Side-chain substitutions in a minibinder against a heme-degrading domain-containing protein from Eubacteriales

Target sequence: MTSEDYIKLNEIILKQEEMLRFPQFSNRDAWELGNYMVNKVYEKKQELAIAIRKLNGNILFQHCTEGTNLNNQNWMDRKYNTVSLMERSSLGAWAVAATTGEVVSTHGLTEKDYIFCGGGFPIRLKTGEMVAVLIVSNFPHELDHDFIVKALSDWLGIDNVPEIDLSLSY

Starting binder sequence: MTLREQYLKAVENFPDVFKAVSRRVAEEKGITGVDFDNMTAEEVLEWLLDNGAEDKLLLFLSRMGQ

This is the structural model for those sequences.
Amino acid sequence: MTSEDYIKLNEIILKQEEMLRFPQFSNRDAWELGNYMVNKVYEKKQELAIAIRKLNGNILFQHCTEGTNLNNQNWMDRKYNTVSLMERSSLGAWAVAATTGEVVSTHGLTEKDYIFCGGGFPIRLKTGEMVAVLIVSNFPHELDHDFIVKALSDWLGIDNVPEIDLSLSY
Amino acid sequence: MTLREQYLKAVENFPDVFKAVSRRVAEEKGITGVDFDNMTAEEVLEWLLDNGAEDKLLLFLSRMGQ
């Protein structure tokens, strides 16, 4: 992929993050959204770890399907930390870093605790305030991100959310 | 599970990704006229293997678990 490809990718992801905002987000909403996503995973006969966490670290929802394990939790913790710090989806942070040549250590951080890797997504109110993070793990990272985007588009009833080119990384 | 069975499961579970990958491989090779949208997962897998794209299947599998 070229720098131009990463710039275009980041622009698409920014639009996704802008469009996929919530009118409200209670603890009950987290439970309902989480179960909706788990049902989608099971309908597709896929294996995925899913969590919704507040910015203070509190877990509002977590489900780990068969075929996931503690390594998925390690990925999710690092994705959560990235979204919380960068205030971008973790794929968006990855696309920016790829454009600039930055790595986690460029920011004075360690890969032990942070990762520029898709599968974390900010839960924002319509005002733009980030109130929680939605995290998944077990697919290739761009597919983790795409699963979130498609699930949120359906959940929120938002049409015409732009799609990323999933083939670009292969 | 054999490696081939793992490839087939990946293509079955993510058909849109592998059809898009196949279109890019075809474009790179100057191959036209393949109707990937009407191919089965087995046909897509066989096409990728026949066209030297096993590295892309291996890369996909290496990224599972993220």

All structures and binding effects described here were computed, not measured, and remain predictions.

Design 1. With R24I installed, the binder was predicted to be equivalent to the starting sequence, which served as the baseline. Arg24, in the binder's second helix, had formed a salt bridge with target Asp165 and rested against Ser167. Isoleucine kept only the Ser167 contact, suggesting that the ion pair was dispensable.

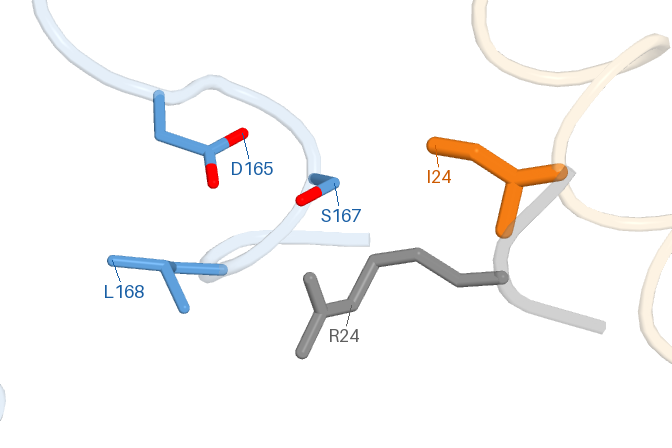
R24I near target Asp165, Ser167 and Leu168, with the old side chain gray, the new one orange and target residues blue. The close-ups each come from a single predicted structure, whose polar contacts are dashed; the discussion ignores those that don't recur across predictions.

Design 2. V34Y was neutral for predicted binding. Neither valine nor tyrosine at this binder loop position made lasting contact with the target, so the added ring apparently had nothing to engage.

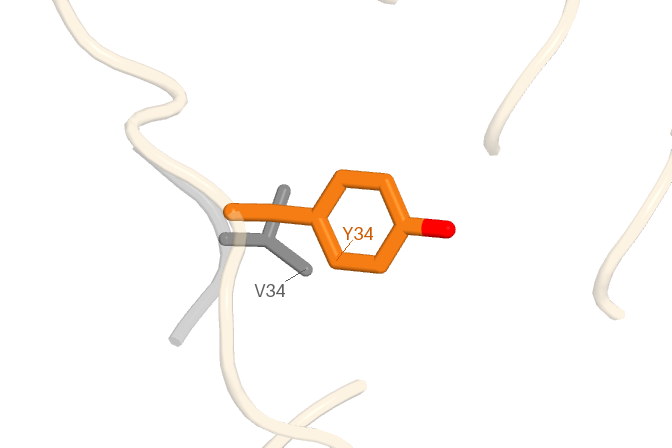
V34Y, with no target residue close enough to be drawn.

Design 3. The computed consequence of R63N was preserved binding. Arg63, in the binder's fourth helix, had lain against target Pro140 and Tyr170 and hydrogen-bonded to the Ser169 backbone. The shorter asparagine reached only Pro140. Gains elsewhere, including a salt bridge from binder Lys9 to target Glu47, may have compensated.

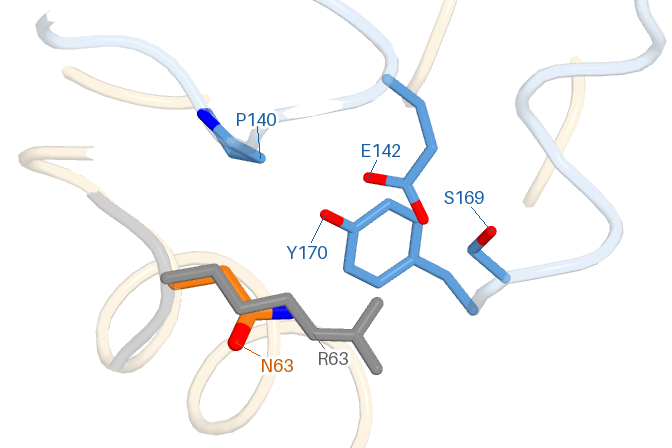
R63N with target Pro140, Glu142, Ser169 and Tyr170.

Design 4. M64Q probably left the binder holding the target just as tightly, according to the prediction. Glutamine, in the loop that ends the binder, leaned on target Pro140 as methionine had, so this contact did not seem to require a nonpolar side chain.

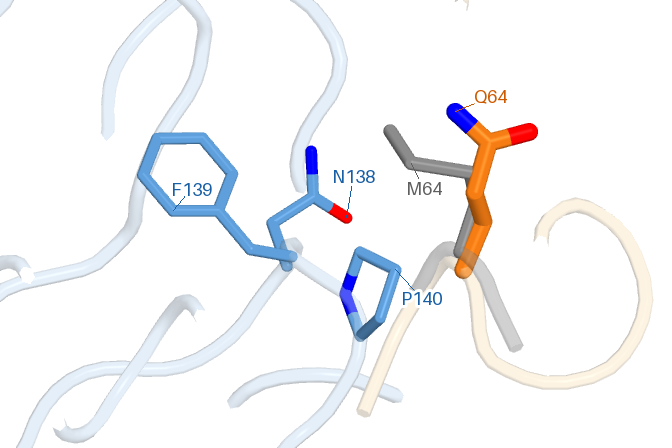
M64Q with target Asn138, Phe139 and Pro140.

Design 5. The N13F/R63Q variant and the baseline were expected to bind alike. In the binder's first helix, Asn13 had only grazed target Gln46, whereas Phe13 hydrogen-bonded to it through the main chain, which needs no aromatic ring. Gln63 kept the Pro140 contact but exchanged arginine's Tyr170 packing and Ser169 bond for a hydrogen bond to Tyr170.

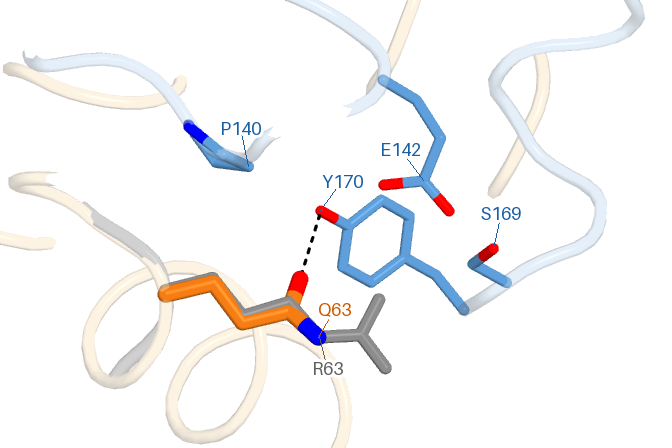
R63Q with target Pro140, Glu142, Ser169 and Tyr170.

Design 6. Once M64E was in the sequence, predicted affinity was unchanged. Glutamate gave up methionine's packing against target Pro140 and merely brushed that residue and Asn138. Together with design 4, this implied that the side chain at position 64 contributed little.

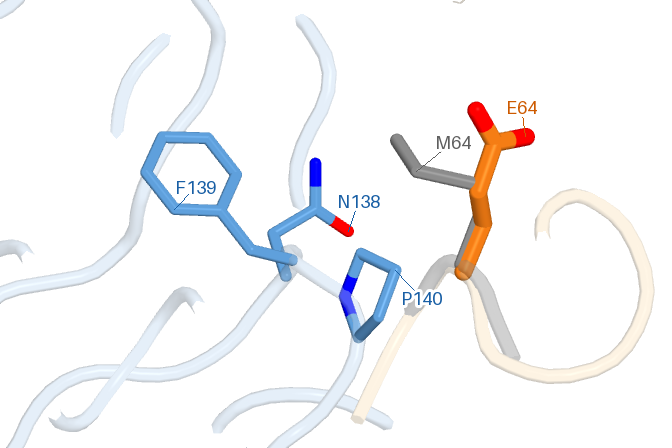
M64E with target Asn138, Phe139 and Pro140.

Design 7. With R63K installed, the binder was predicted to be superior. Lysine retained arginine's packing against target Pro140 and Tyr170 and replaced the Ser169 backbone bond with a salt bridge to Glu142. Arginine, asparagine and glutamine had not formed this pair, so a suitably placed positive charge was the likely benefit. This design became the baseline.

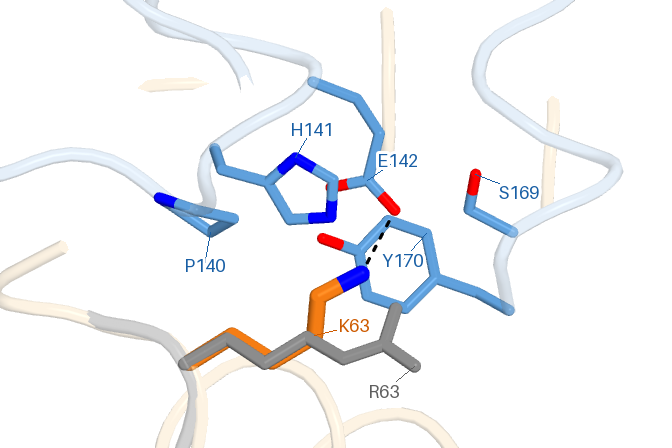
R63K with target Pro140, His141, Glu142, Ser169 and Tyr170.

Design 8. L59Q/Q66R was unfavorable for predicted binding. In the binder's fourth helix, Gln59 kept leucine's contact with target Tyr170 and added a hydrogen bond to the Ser169 backbone. At the C terminus, Arg66 still touched target Trp75 and bonded through its main chain to Lys79 and Ser137. It gained a Cys117 contact but lost glutamine's packing and hydrogen bond with His141. That loss was a plausible cause, although neither substitution was tested alone.

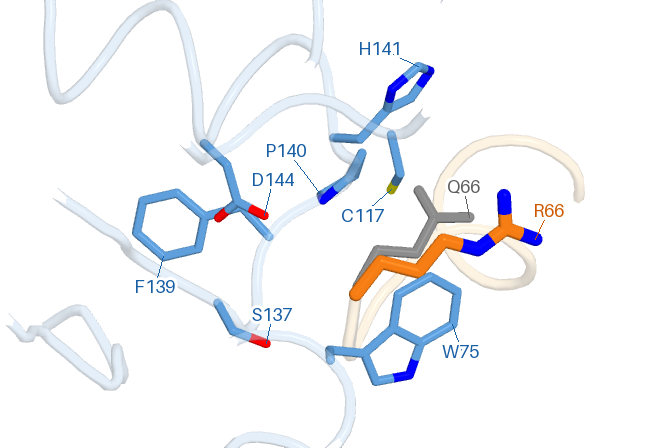
Q66R with target Trp75, Cys117, Ser137, Phe139, Pro140, His141 and Asp144.

Design 9. The modelled consequence of R24K was preserved binding. In this baseline, binder Arg24 lay against target Ser167 and hydrogen-bonded to the backbone of Ser167 and Tyr170. Lysine, also a long, positively charged donor, did the same and added a bond to the Leu168 backbone, without evident benefit.

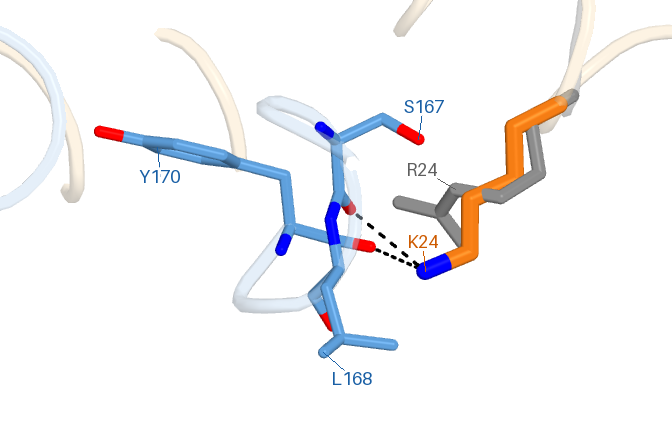
R24K with target Ser167, Leu168 and Tyr170.

Design 10. F14L/F60V was predicted to leave the binder holding the target less tightly. Leu14, in the loop after the binder's first helix, kept phenylalanine's contacts with target Phe139 and Leu143 and also reached Pro140. In the fourth helix, Phe60 had spanned target Pro140, Leu143 and Tyr170, but the small valine touched only Tyr170. Poorer filling of this hydrophobic patch probably mattered, though the two effects could not be separated.

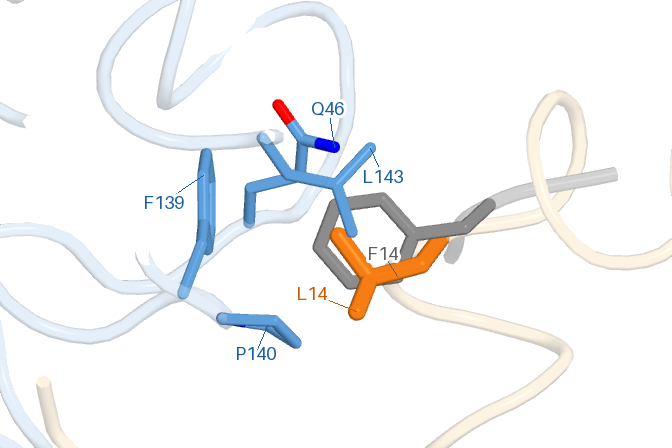
F14L with target Gln46, Phe139, Pro140 and Leu143.

Design 11. The T32K/V34Y variant matched the baseline in computed binding. Both binder loop positions lacked stable target contacts before and after substitution, consistent with design 2.

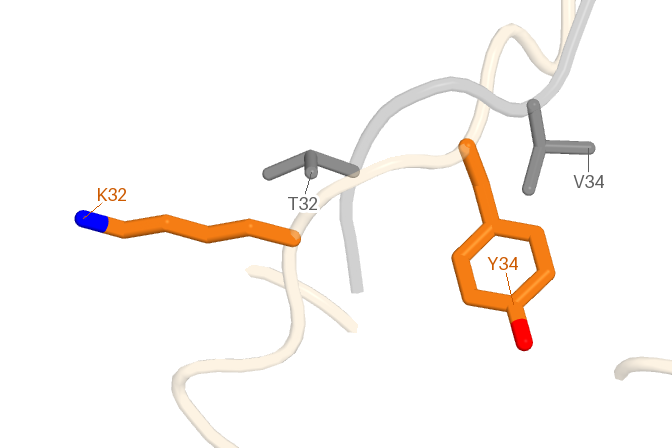
T32K/V34Y, with no target residue close enough to be drawn.

Design 12. Once V17F was in the sequence, predicted affinity was higher. Val17, in the binder's second helix, had touched target Leu143, whereas phenylalanine reached Leu143, Leu166 and Tyr170 together. Binder Val21 lost its Tyr170 contact, but the larger ring presumably more than repaid this by burying additional nonpolar surface. The design became the baseline, carrying V17F and R63K.

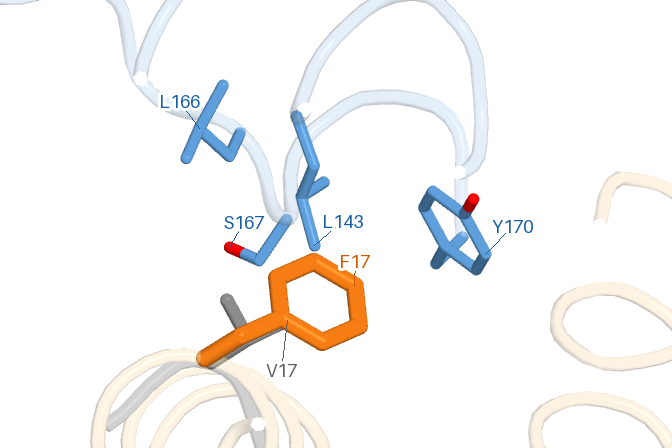
V17F with target Leu143, Leu166, Ser167 and Tyr170.

Design 13. With M64K/G65N installed, the binder was predicted to be inferior. Lys64 made only glancing contact with target Asn138 and Pro140, losing methionine's packing on the proline. Binder Gly65 had used its main chain to hydrogen-bond to target Asn72, Ser137 and Asn138; asparagine kept only the last and added one to Trp75. Because a similar loss at position 64 had been tolerated in design 6, suspicion fell on replacing the small, flexible glycine, but G65N was not tested alone.

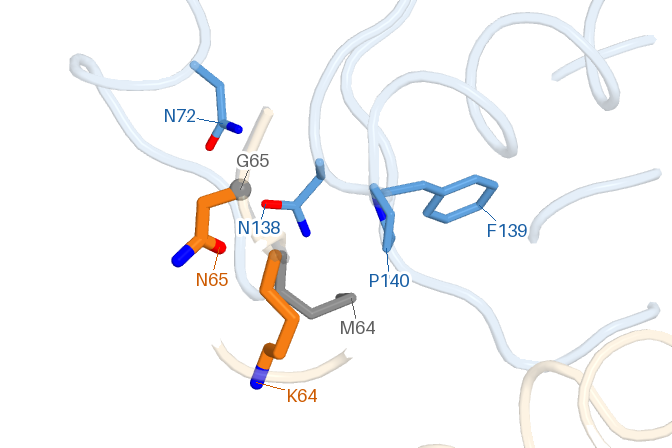
M64K/G65N with target Asn72, Asn138, Phe139 and Pro140.

Design 14. A20K was neutral for modelled binding. Ala20, in the binder's second helix, had scarcely reached target Ser167, and the longer lysine settled against it. Binder Val21 lost its own Ser167 contact, while Lys9 paired with target Glu47, and these changes may have roughly balanced.

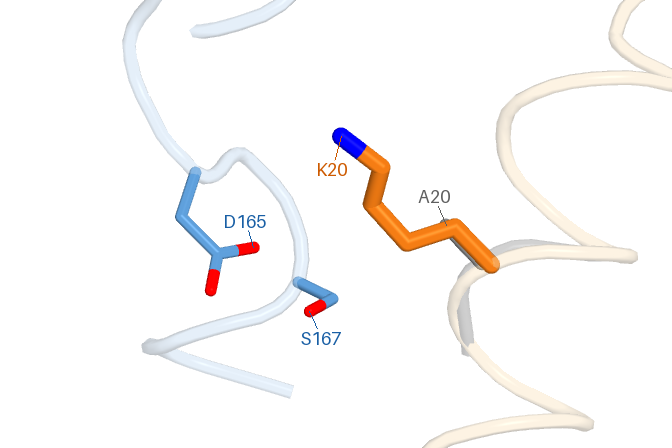
A20K with target Asp165 and Ser167.

Design 15. The predicted consequence of R24E was preserved binding. Binder Arg24 had hydrogen-bonded to target Ser167 and packed against Ser167 and Leu168. Glutamate lost these contacts and brought a negative charge near Asp165. The contacts did not explain why this was tolerated.

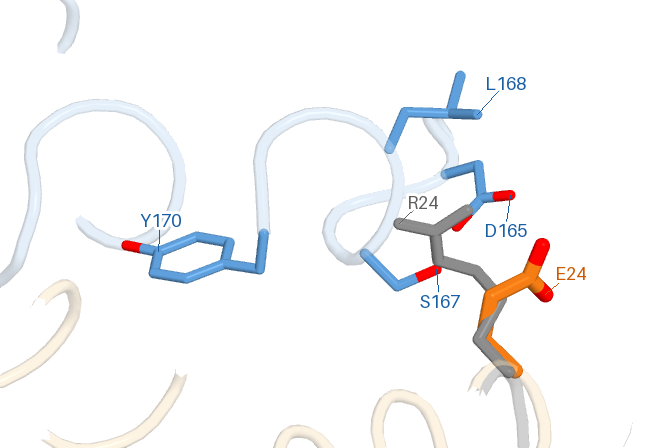
R24E with target Asp165, Ser167, Leu168 and Tyr170.

Design 16. A20K/R24K was expected to leave the binder holding the target more tightly. Binder Lys20 rested on target Ser167, which alanine had hardly touched, and Lys24 traded arginine's Ser167 and Leu168 contacts for hydrogen bonds to the backbone of Ser167 and Tyr170. Binder Lys9 paired with target Glu47, while Val21 lost Ser167 and Lys63 lost Tyr170. Each substitution had been neutral alone, R24K on an earlier baseline, so the gain may have depended on both lysines engaging the target's C-terminal loop. This design became the baseline.

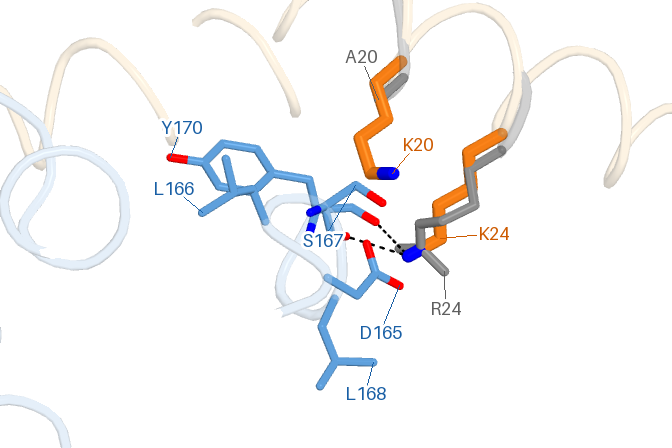
A20K/R24K with target Asp165, Leu166, Ser167, Leu168 and Tyr170.

Design 17. The K9R variant and the baseline were predicted to bind about equally. Arginine, in the binder's first helix, maintained lysine's salt bridge with target Glu47, suggesting that either positive side chain sufficed. The baseline was retained.

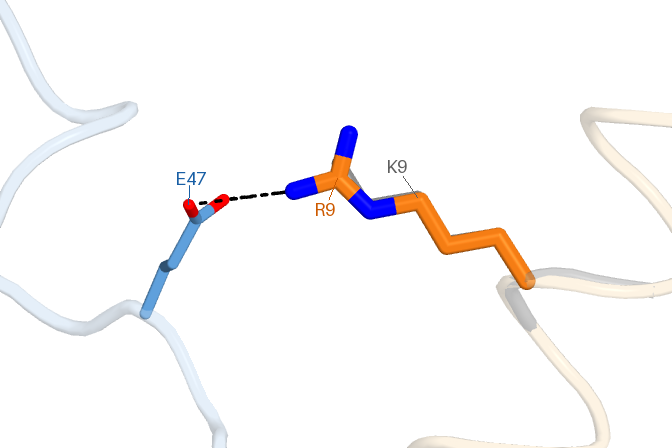
K9R with target Glu47.

The best binder overall was design 16, which carried V17F/A20K/R24K/R63K and was predicted to bind far better than the starting sequence.

Final binder sequence: MTLREQYLKAVENFPDFFKKVSRKVAEEKGITGVDFDNMTAEEVLEWLLDNGAEDKLLLFLSKMGQ

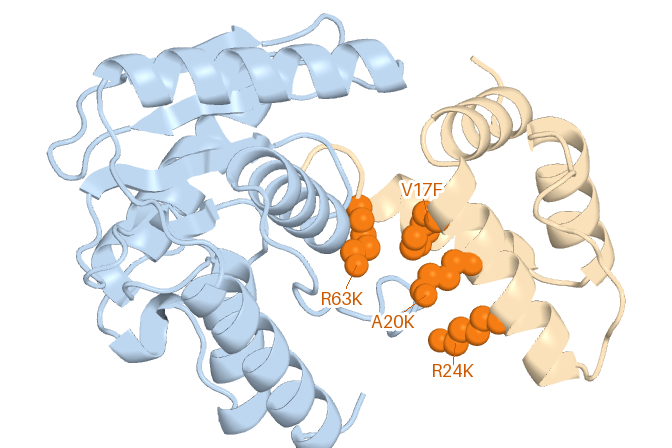
The final complex, with the target pale blue, the binder pale orange and side chains that differ from the start as orange spheres.

The predictions favored large hydrophobic side chains over the target surface formed by Phe139, Pro140, Leu143, Leu166 and Tyr170. Binder Phe14, Phe17 and Phe60 covered it, with Leu59 and Lys56 also against Tyr170. Around this core, they favored lysine at position 63 to pair with target Glu142, and lysines at 20 and 24 together along the target's C-terminal loop. Either lysine or arginine served at position 9, opposite target Glu47. At the binder's own C terminus, the predictions favored keeping Gly65, for its main-chain hydrogen bonds, and Gln66, for its fit against target Trp75 and His141.

The changes to avoid were shrinking Phe14 and Phe60 together and the paired substitutions that replaced Gly65 or Gln66, although no single residue was shown to be responsible. Substitutions at binder positions 32 and 34, or at 24 or 64 alone, made little predicted difference.